# Mutational analysis of a nanobody against a phage protein

The target is a phage protein, or possibly one domain of it.

Target sequence: MKLKMHTPDGSVIVESNLVTQFYPDFDSGGELTTIETVSPTGETFSVKVKHSFMQVTGALATAWSVDEKKAEGAAQ

Starting nanobody sequence: QVQLVESGGGMVQPGGSLRLSCAASGFTVGDYYMSWVRRAPGKGPEWVSVINAGSNIESYADSVEGRFTISRDNAKNTLYLQMNSLKPEDTALYYCARSETPYTDDVDYWGQGTQVTVSS

This is the structural model for those sequences.
Amino acid sequence: MKLKMHTPDGSVIVESNLVTQFYPDFDSGGELTTIETVSPTGETFSVKVKHSFMQVTGALATAWSVDEKKAEGAAQ
Amino acid sequence: QVQLVESGGGMVQPGGSLRLSCAASGFTVGDYYMSWVRRAPGKGPEWVSVINAGSNIESYADSVEGRFTISRDNAKNTLYLQMNSLKPEDTALYYCARSETPYTDDVDYWGQGTQVTVSS
């Protein structure tokens, strides 16, 4: 799924299937979360979002649950 | 009693727009994972969009991203789906769904659905 997340300067689209890791930004006191993604060509990107680690965890869990359910229907 | 009532469906030409509403009662929409799920003829359920509990993070299926916008109005206790640039493949019965958790298998309440038909 595509996730629309807030950044300090606006918003960003995060592709759930390209997320490799995410973690709290300690320099912000946990108000920001860093999300790392990889492009199809292997290039890595990092973005900081204005959402807590728990909020990002919930959003990615939903997106991955939806992606898995779609794959199950296709594998029929 | 928890209830979800969808409305705003109808017939529209390709390229048209509709706004779906899901009026909720018995709970506060902002406290739950709220979803729009569609079922096209002969197909299984597809999660179109999700809005997270306690945040403004919006999730979209690849097929609707950039065309559909999920939102909620906590004062009206109502979930919305703004659908723009509609295509014939968007034709489906659209359901509002509630979950306490992020996981799709944990939906505990469904609405009755509202029909969207996109036809030239």
């Amino acid at each position: 799924m595509k996730l629309k997340m807030h950044t300090p300067d606006g918003s960003v689209i995060v592709e759930s299937n390209l997320v490799t890791q995410f973690y709290p930004d300690f320099d912000s006191g946990g108000e920001l979360t860093t999300i790392e993604t990889v492009s199809p060509t292997g290039e890595t990107f990092s973005v900081k979002v204005k959402h807590s680690f728990m909020q990002v965890t919930g959003a990615l869990a939903t997106a991955w649950s939806v992606d898995e359910k779609k794959a199950e229907g296709a594998a029929q | 009693q928890v209830q979800l009532v969808e409305s705003g469906g109808g017939m529209v030409q390709p390229g048209g727009s509709l706004r779906l509403s899901c009026a909720a009662s018995g709970f506060t929409v902002g406290d739950y994972y709220m979803s729009w799920v569609r079922r096209a003829p002969g197909k299984g359920p597809e999660w179109v969009s999700v809005i997270n509990a306690g945040s403004n993070i919006e999730s979209y299926a690849d097929s609707v991203e950039g065309r559909f916008t999920i939102s909620r109005d906590n004062a009206k206790n109502t979930l919305y789906l703004q659908m723009n640039s509609l295509k014939p493949e968007d034709t489906a019965l659209y359901y509002c769904a509630r979950s306490e958790t992020p996981y799709t298998d944990d939906v505990d309440y469904w609405g009755q659905g509202t029909q969207v038909t996109v036809s030239s």

All structures and effects on binding described here are computed rather than measured, and they may be mistaken.

## P102Y

Relative to the starting design, which is the current lead, P102Y is predicted to bind worse. In the binder's CDR3 loop, Pro102 rests against the target's helical residues Gly58, Ala61 and Thr62, and its backbone hydrogen-bonds to that threonine. Tyrosine keeps these contacts, so they do not explain the loss. Proline's compact ring may help by holding the loop in shape.

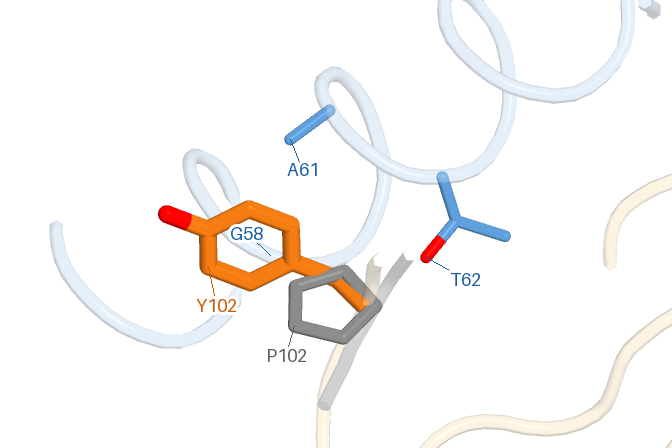
P102Y beside target Gly58, Ala61 and Thr62, with the old side chain gray, the new one orange and target residues blue. Each close-up shows one of several predicted models, with close polar atoms joined by dashes; a bond that most other predictions lack is treated as absent in the text.

## P102Q+T104D

With P102Q+T104D, modelled binding to the target drops. Binder Gln102 preserves the proline's contacts. Further along CDR3, Asp104 still hydrogen-bonds to target Ser65 and now meets target Lys69, but it gives up threonine's backbone hydrogen bond to that serine and its packing against target Ser65 and Val66. Either mutation could be responsible, and neither is kept.

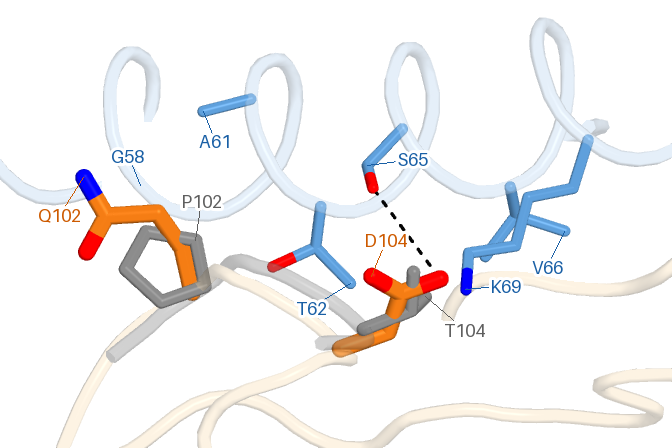
P102Q+T104D with target Gly58, Ala61, Thr62, Ser65, Val66 and Lys69.

## A53P+S55D

Assessed against the target, the A53P+S55D mutant is predicted to bind more strongly than the current lead. In CDR2, Ala53 has no steady contact, whereas Pro53 hydrogen-bonds through its backbone to target Gln55. Binder Asp55 retains serine's contact with that glutamine and adds packing and a hydrogen bond with target His51. Nearby, binder Asn52 gains a hydrogen bond to target Gln55, and binder Ile57 reaches target Val56.

Proline may stiffen the loop while the carboxylate offers the histidine a good acceptor, although the two effects are not separated. This mutant becomes the current lead.

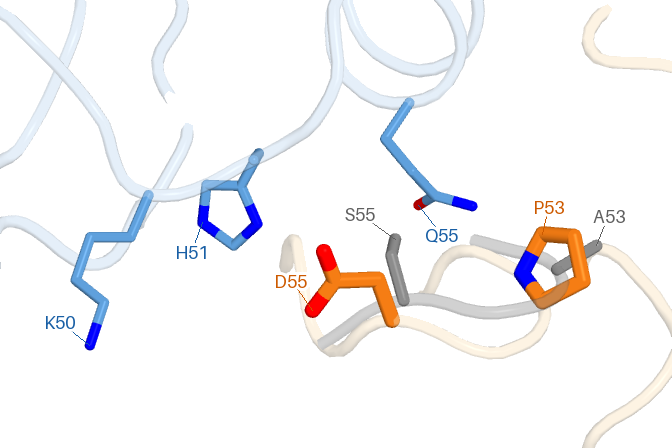
A53P+S55D with target Lys50, His51 and Gln55.

## N52Q+D55A

N52Q+D55A probably makes a worse binder, according to the prediction. Binder Asn52 hydrogen-bonds to both the backbone and the side chain of target Gln55, but the longer Gln52 keeps only the backbone bond. Binder Ala55 loses target His51 altogether. The binder's Tyr33, Pro53 and Ile57 also shed contacts, which suggests that the disturbance spreads beyond the mutated sites.

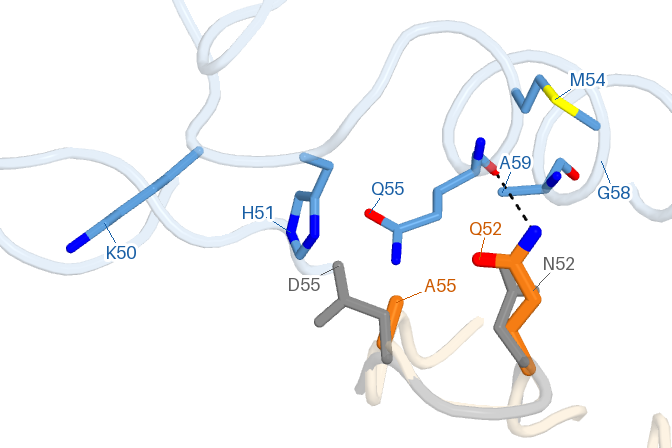
N52Q+D55A with target His51, Gln55, Gly58 and Ala59.

## I57R

Given I57R, the binder is expected to bind the target far worse. Ile57 of CDR2 nestles among target Met5, His51, Gln55, Val56 and Ala59, where a strand, a loop and a helix meet. The mutant cannot be placed reliably on the target, so its contacts are unknown. A long, charged side chain plausibly fits poorly in this partly nonpolar site.

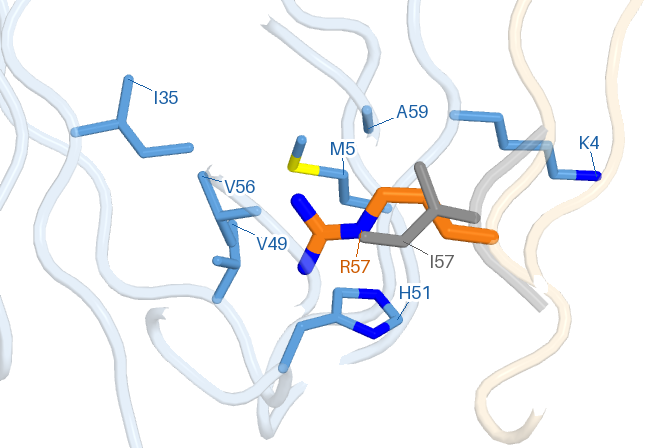
I57R laid onto the earlier design's pose, near target Met5, His51, Val56 and Ala59.

## D55A+T104P

Compared with the current lead, D55A+T104P is predicted to bind about equally well. Binder Ala55 again loses target His51, and the binder's Asn52 and Pro53 lose hydrogen bonding to target Gln55. In CDR3, Pro104 gives up threonine's hydrogen bonds to target Ser65 but extends the packing from target Ser65 and Val66 to Lys69. The mutations may both be neutral, or they may cancel. The current lead is unchanged.

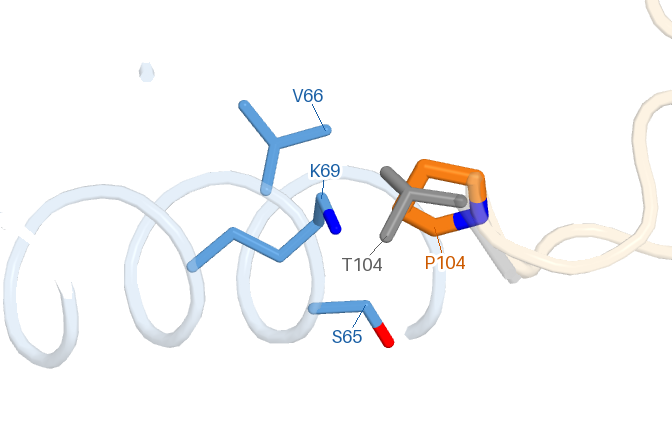
T104P with target Ser65, Val66 and Lys69.

## P53V+I57T

When P53V+I57T is introduced, computed binding drops sharply. Binder Val53 keeps the backbone hydrogen bond to target Gln55. Binder Thr57 still touches target Met5 and Ala59 and forms a hydrogen bond to target His51, but it lacks isoleucine's packing against target His51, Gln55 and Val56. The new polar bond seems a poor exchange for nonpolar bulk, though removing the proline may also contribute.

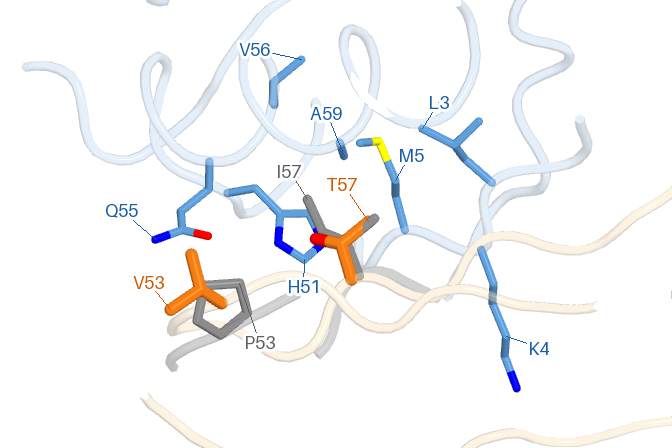
P53V+I57T with target Met5, His51, Gln55, Val56 and Ala59.

## S59Y+P102Y

The S59Y+P102Y mutant is modelled as binding far less strongly than the current lead. Ser59 of CDR2 lies against target Met1 and Leu3, while binder Pro102 sits on the target helix. No dependable arrangement of the mutant complex emerges. P102Y is already unfavorable alone in the starting design, and a second bulky ring at binder position 59 may add crowding.

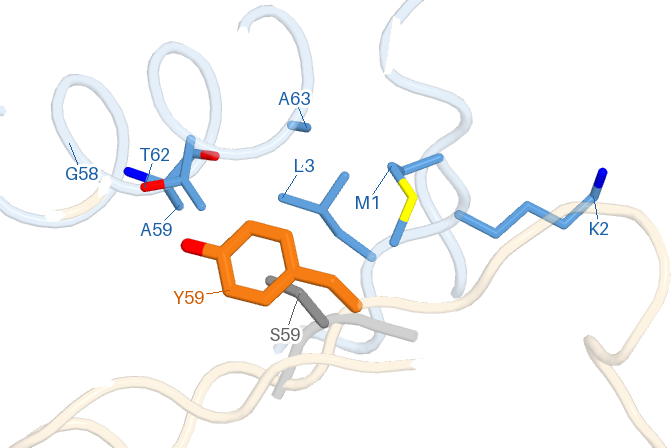
S59Y with target Met1, Lys2, Leu3 and Thr62.

## I57Y+P102V

The prediction marks I57Y+P102V as probably a much worse binder. The mutations replace both the isoleucine lodged between target Met5 and Val56 and the proline facing target Ala61 and Thr62. The mutant's position on the target is too uncertain to assign new contacts. Tyrosine may be too large for the isoleucine's site, but valine's share of the loss is unknown.

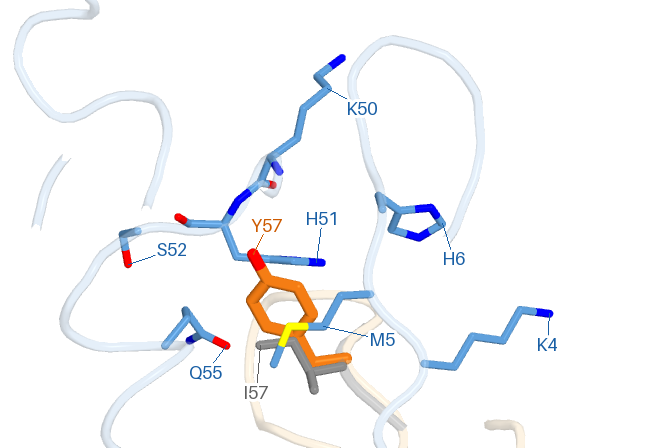
I57Y laid onto the earlier design's pose, near target Met5, His6, His51 and Gln55.

## N52L+T104N

If the binder carries N52L+T104N, it is expected to bind far worse. A leucine side chain cannot reproduce the hydrogen bonds from binder Asn52 to target Gln55. At binder position 104, asparagine remains polar but lacks the methyl group of threonine, which lies against target Ser65 and Val66. These explanations rest on chemistry, because the mutant has no reliably modelled binding mode.

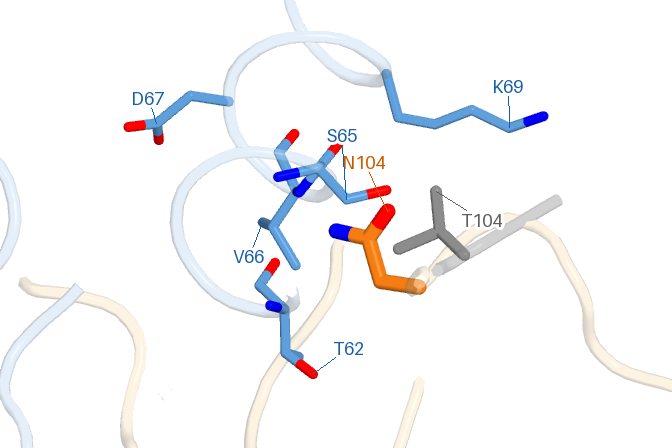
T104N laid onto the earlier design's pose, near target Ser65, Val66 and Lys69.

## T104P

Versus the current lead, T104P is predicted to bind better. Binder Pro104 forfeits threonine's hydrogen bonds to target Ser65, yet it lies against target Ser65, Val66 and now Lys69. Broader packing and a more constrained CDR3 apparently outweigh the lost bonds.

D55A+T104P only matches the same lead, so the comparison implies that binder Asp55 is worth keeping, probably for its contact with target His51. T104P joins A53P+S55D in the current lead.

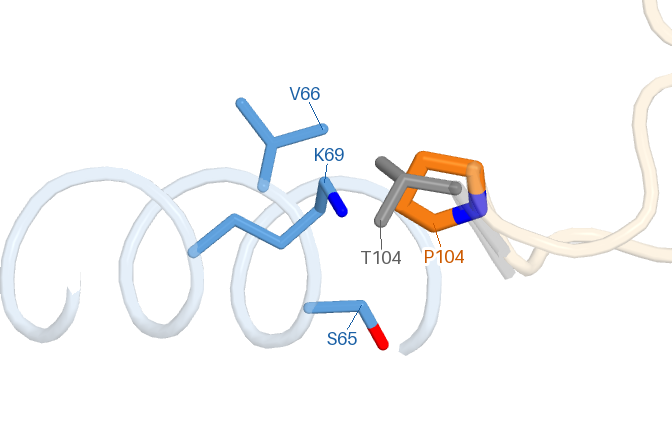
T104P beside target Ser65, Val66 and Lys69.

## G30N+N56S

On adding G30N+N56S, modelled binding rises. Position 30 in CDR1 makes no steady target contact as either glycine or asparagine. In CDR2, Asn56 only grazes target Lys4 and His6, whereas the shorter Ser56 hydrogen-bonds to that histidine. The gain comes despite the loss of a salt bridge between binder Asp62 and target Lys2. The serine offers the more direct explanation, but an indirect effect of G30N cannot be excluded. Both mutations are carried forward.

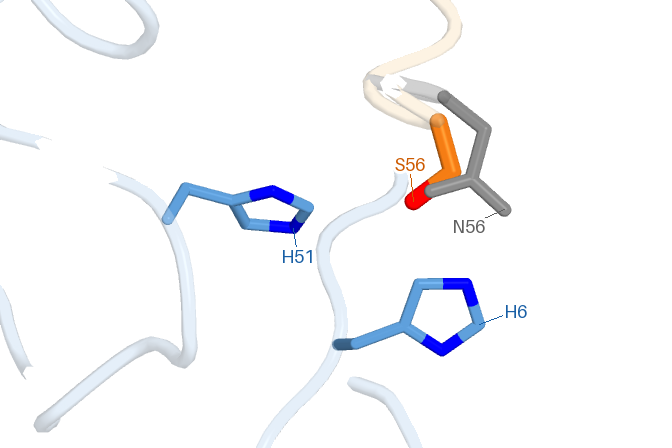
N56S with target His6 and His51.

## D55S+I57F

Evaluated for binding, the D55S+I57F mutant is predicted to be much weaker than the current lead. It removes the carboxylate that hydrogen-bonds to target His51 and replaces the binder's Ile57, which touches the same histidine, with a broad aromatic ring. The resulting complex is too uncertain to interpret. Phenylalanine's presence in so poor a mutant suggests that hydrophobicity alone is insufficient here, although D55S may share the blame.

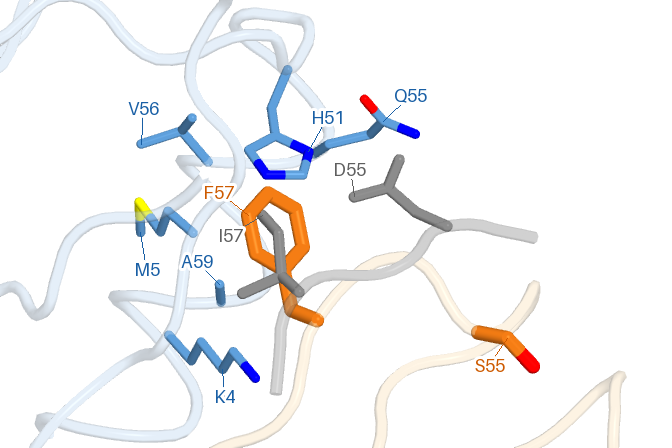
D55S+I57F with target Met5, His51, Gln55, Val56 and Ala59.

## N52G+P102E

N52G+P102E is, by prediction, probably a far worse binder. Binder Gly52 has no steady contact in place of asparagine's hydrogen bonds to target Gln55, and binder Pro53 loses its bond there too. Binder Glu102 keeps the backbone hydrogen bond to target Thr62 but not the packing against it, while binder Tyr103 leaves target Ala61. A restored salt bridge from binder Asp62 to target Lys2 and a contact from binder Ile57 to target Leu3 do not compensate.

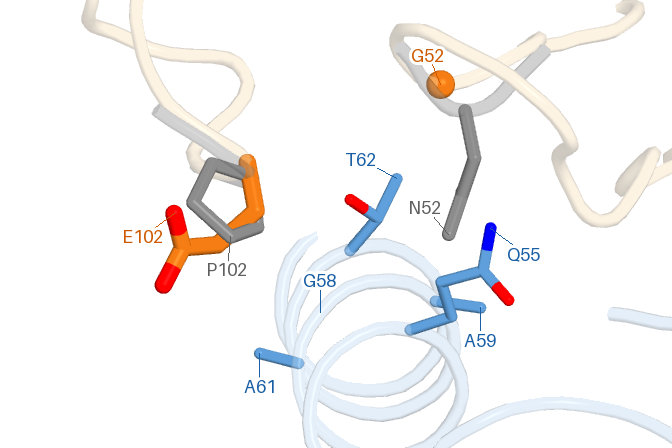
N52G+P102E with target Gln55, Gly58, Ala59, Ala61 and Thr62.

## N52P+P102Y

A binder given N52P+P102Y is expected to bind the target far worse. Binder Pro52 touches target Ala59 but makes no hydrogen bond to target Gln55, and binder Tyr102 loses both target Gly58 and the backbone bond to target Thr62. The binder's Pro53 and Asp55 also lose their hydrogen bonds, and its Tyr33 parts from target Gly58. Consecutive prolines may distort CDR2, and gained contacts with target Lys2 and Leu3 again fail to offset the losses.

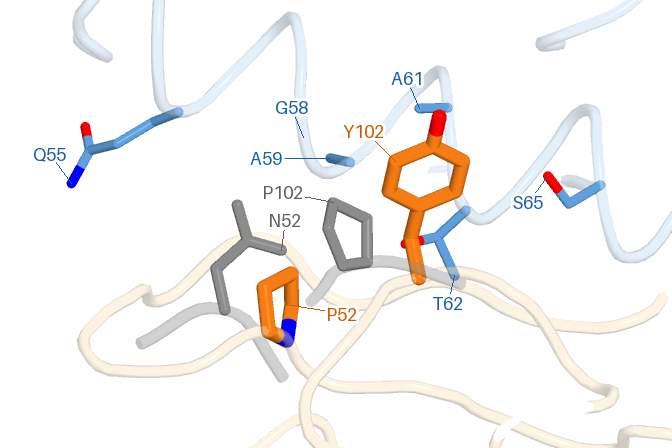
N52P+P102Y with target Gln55, Gly58, Ala59, Ala61 and Thr62.

## N52Q

Against the current lead, N52Q is predicted to bind worse. Binder Gln52 hydrogen-bonds to the backbone of target Gln55 and Ala59, but misses asparagine's bond to the target Gln55 side chain. Binder Pro53 loses its hydrogen bond and binder Tyr33 its contact with target Gly58, although binder Ile57 gains target Leu3. Since the amide is conserved and only a methylene is added, side-chain length appears to matter here.

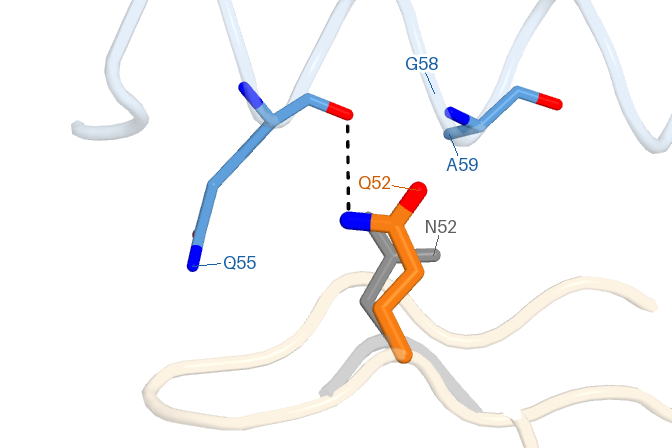
N52Q with target Gln55, Gly58 and Ala59.

## D55E+P102T

With D55E+P102T, computed binding falls steeply. Binder Glu55 keeps aspartate's contacts and adds a hydrogen bond to the backbone of target Ser52, while binder Thr102 keeps those of proline. Elsewhere, binder Asn52 gains target Ala59, but binder Ser56 loses its bond to target His6 and binder Tyr103 leaves target Ala61. These modest changes do not fully explain so large a loss.

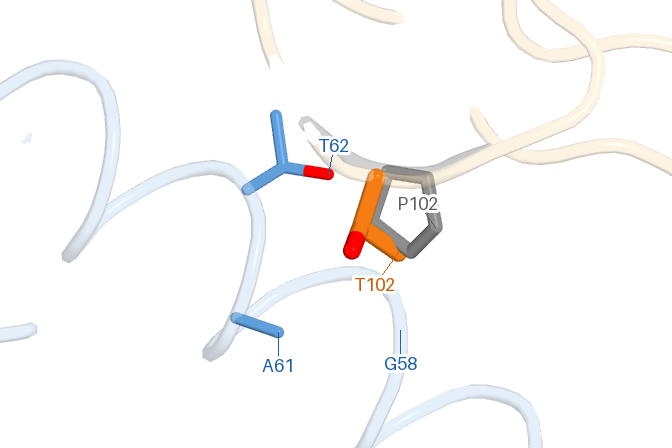
P102T with target Gly58, Ala61 and Thr62.

## The resulting design and what the target favors

The best design overall is G30N+A53P+S55D+N56S+T104P. It is predicted to bind far better than the starting nanobody, and its interface is modelled with confidence.

Final sequence: QVQLVESGGGMVQPGGSLRLSCAASGFTVNDYYMSWVRRAPGKGPEWVSVINPGDSIESYADSVEGRFTISRDNAKNTLYLQMNSLKPEDTALYYCARSETPYPDDVDYWGQGTQVTVSS

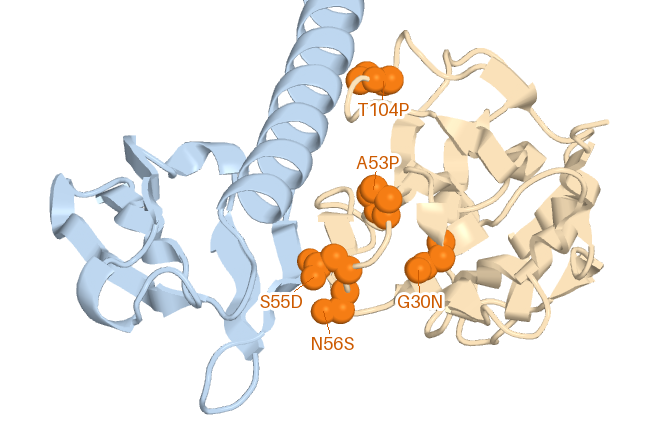
The whole final complex, with the target pale blue, the binder pale orange and side chains that differ from the start as orange spheres.

The predictions favor a CDR2 closely fitted around target His51 and Gln55. On the binder, this means a short amide at position 52, proline at 53 together with aspartate at 55, and a small hydroxyl at 56 to reach target His6, though that serine is tested only alongside G30N. Binder position 57 appears to need a medium-sized, branched, nonpolar side chain: every mutant with a charged, polar or aromatic replacement for isoleucine fares far worse, although only arginine is tested alone.

In CDR3, the predictions favor compact, rigid prolines at positions 102 and 104, lying along the target helix from Gly58 to Lys69. Unmutated residues also support the modelled interface. Binder Glu58 and Tyr60 pair backbone to backbone with target Lys4 and Lys2, binder Trp47 lies against target Val66 and Lys69, and binder Asp105 forms a salt bridge with target Lys69.

The changes to avoid are replacing binder Asn52, Ile57 or Pro102, trimming binder Asp55 to alanine and, less certainly, lengthening that aspartate or enlarging binder Ser59. A new hydrogen bond or salt bridge does not by itself improve predicted binding, and it seems to help only when the surrounding fit is preserved.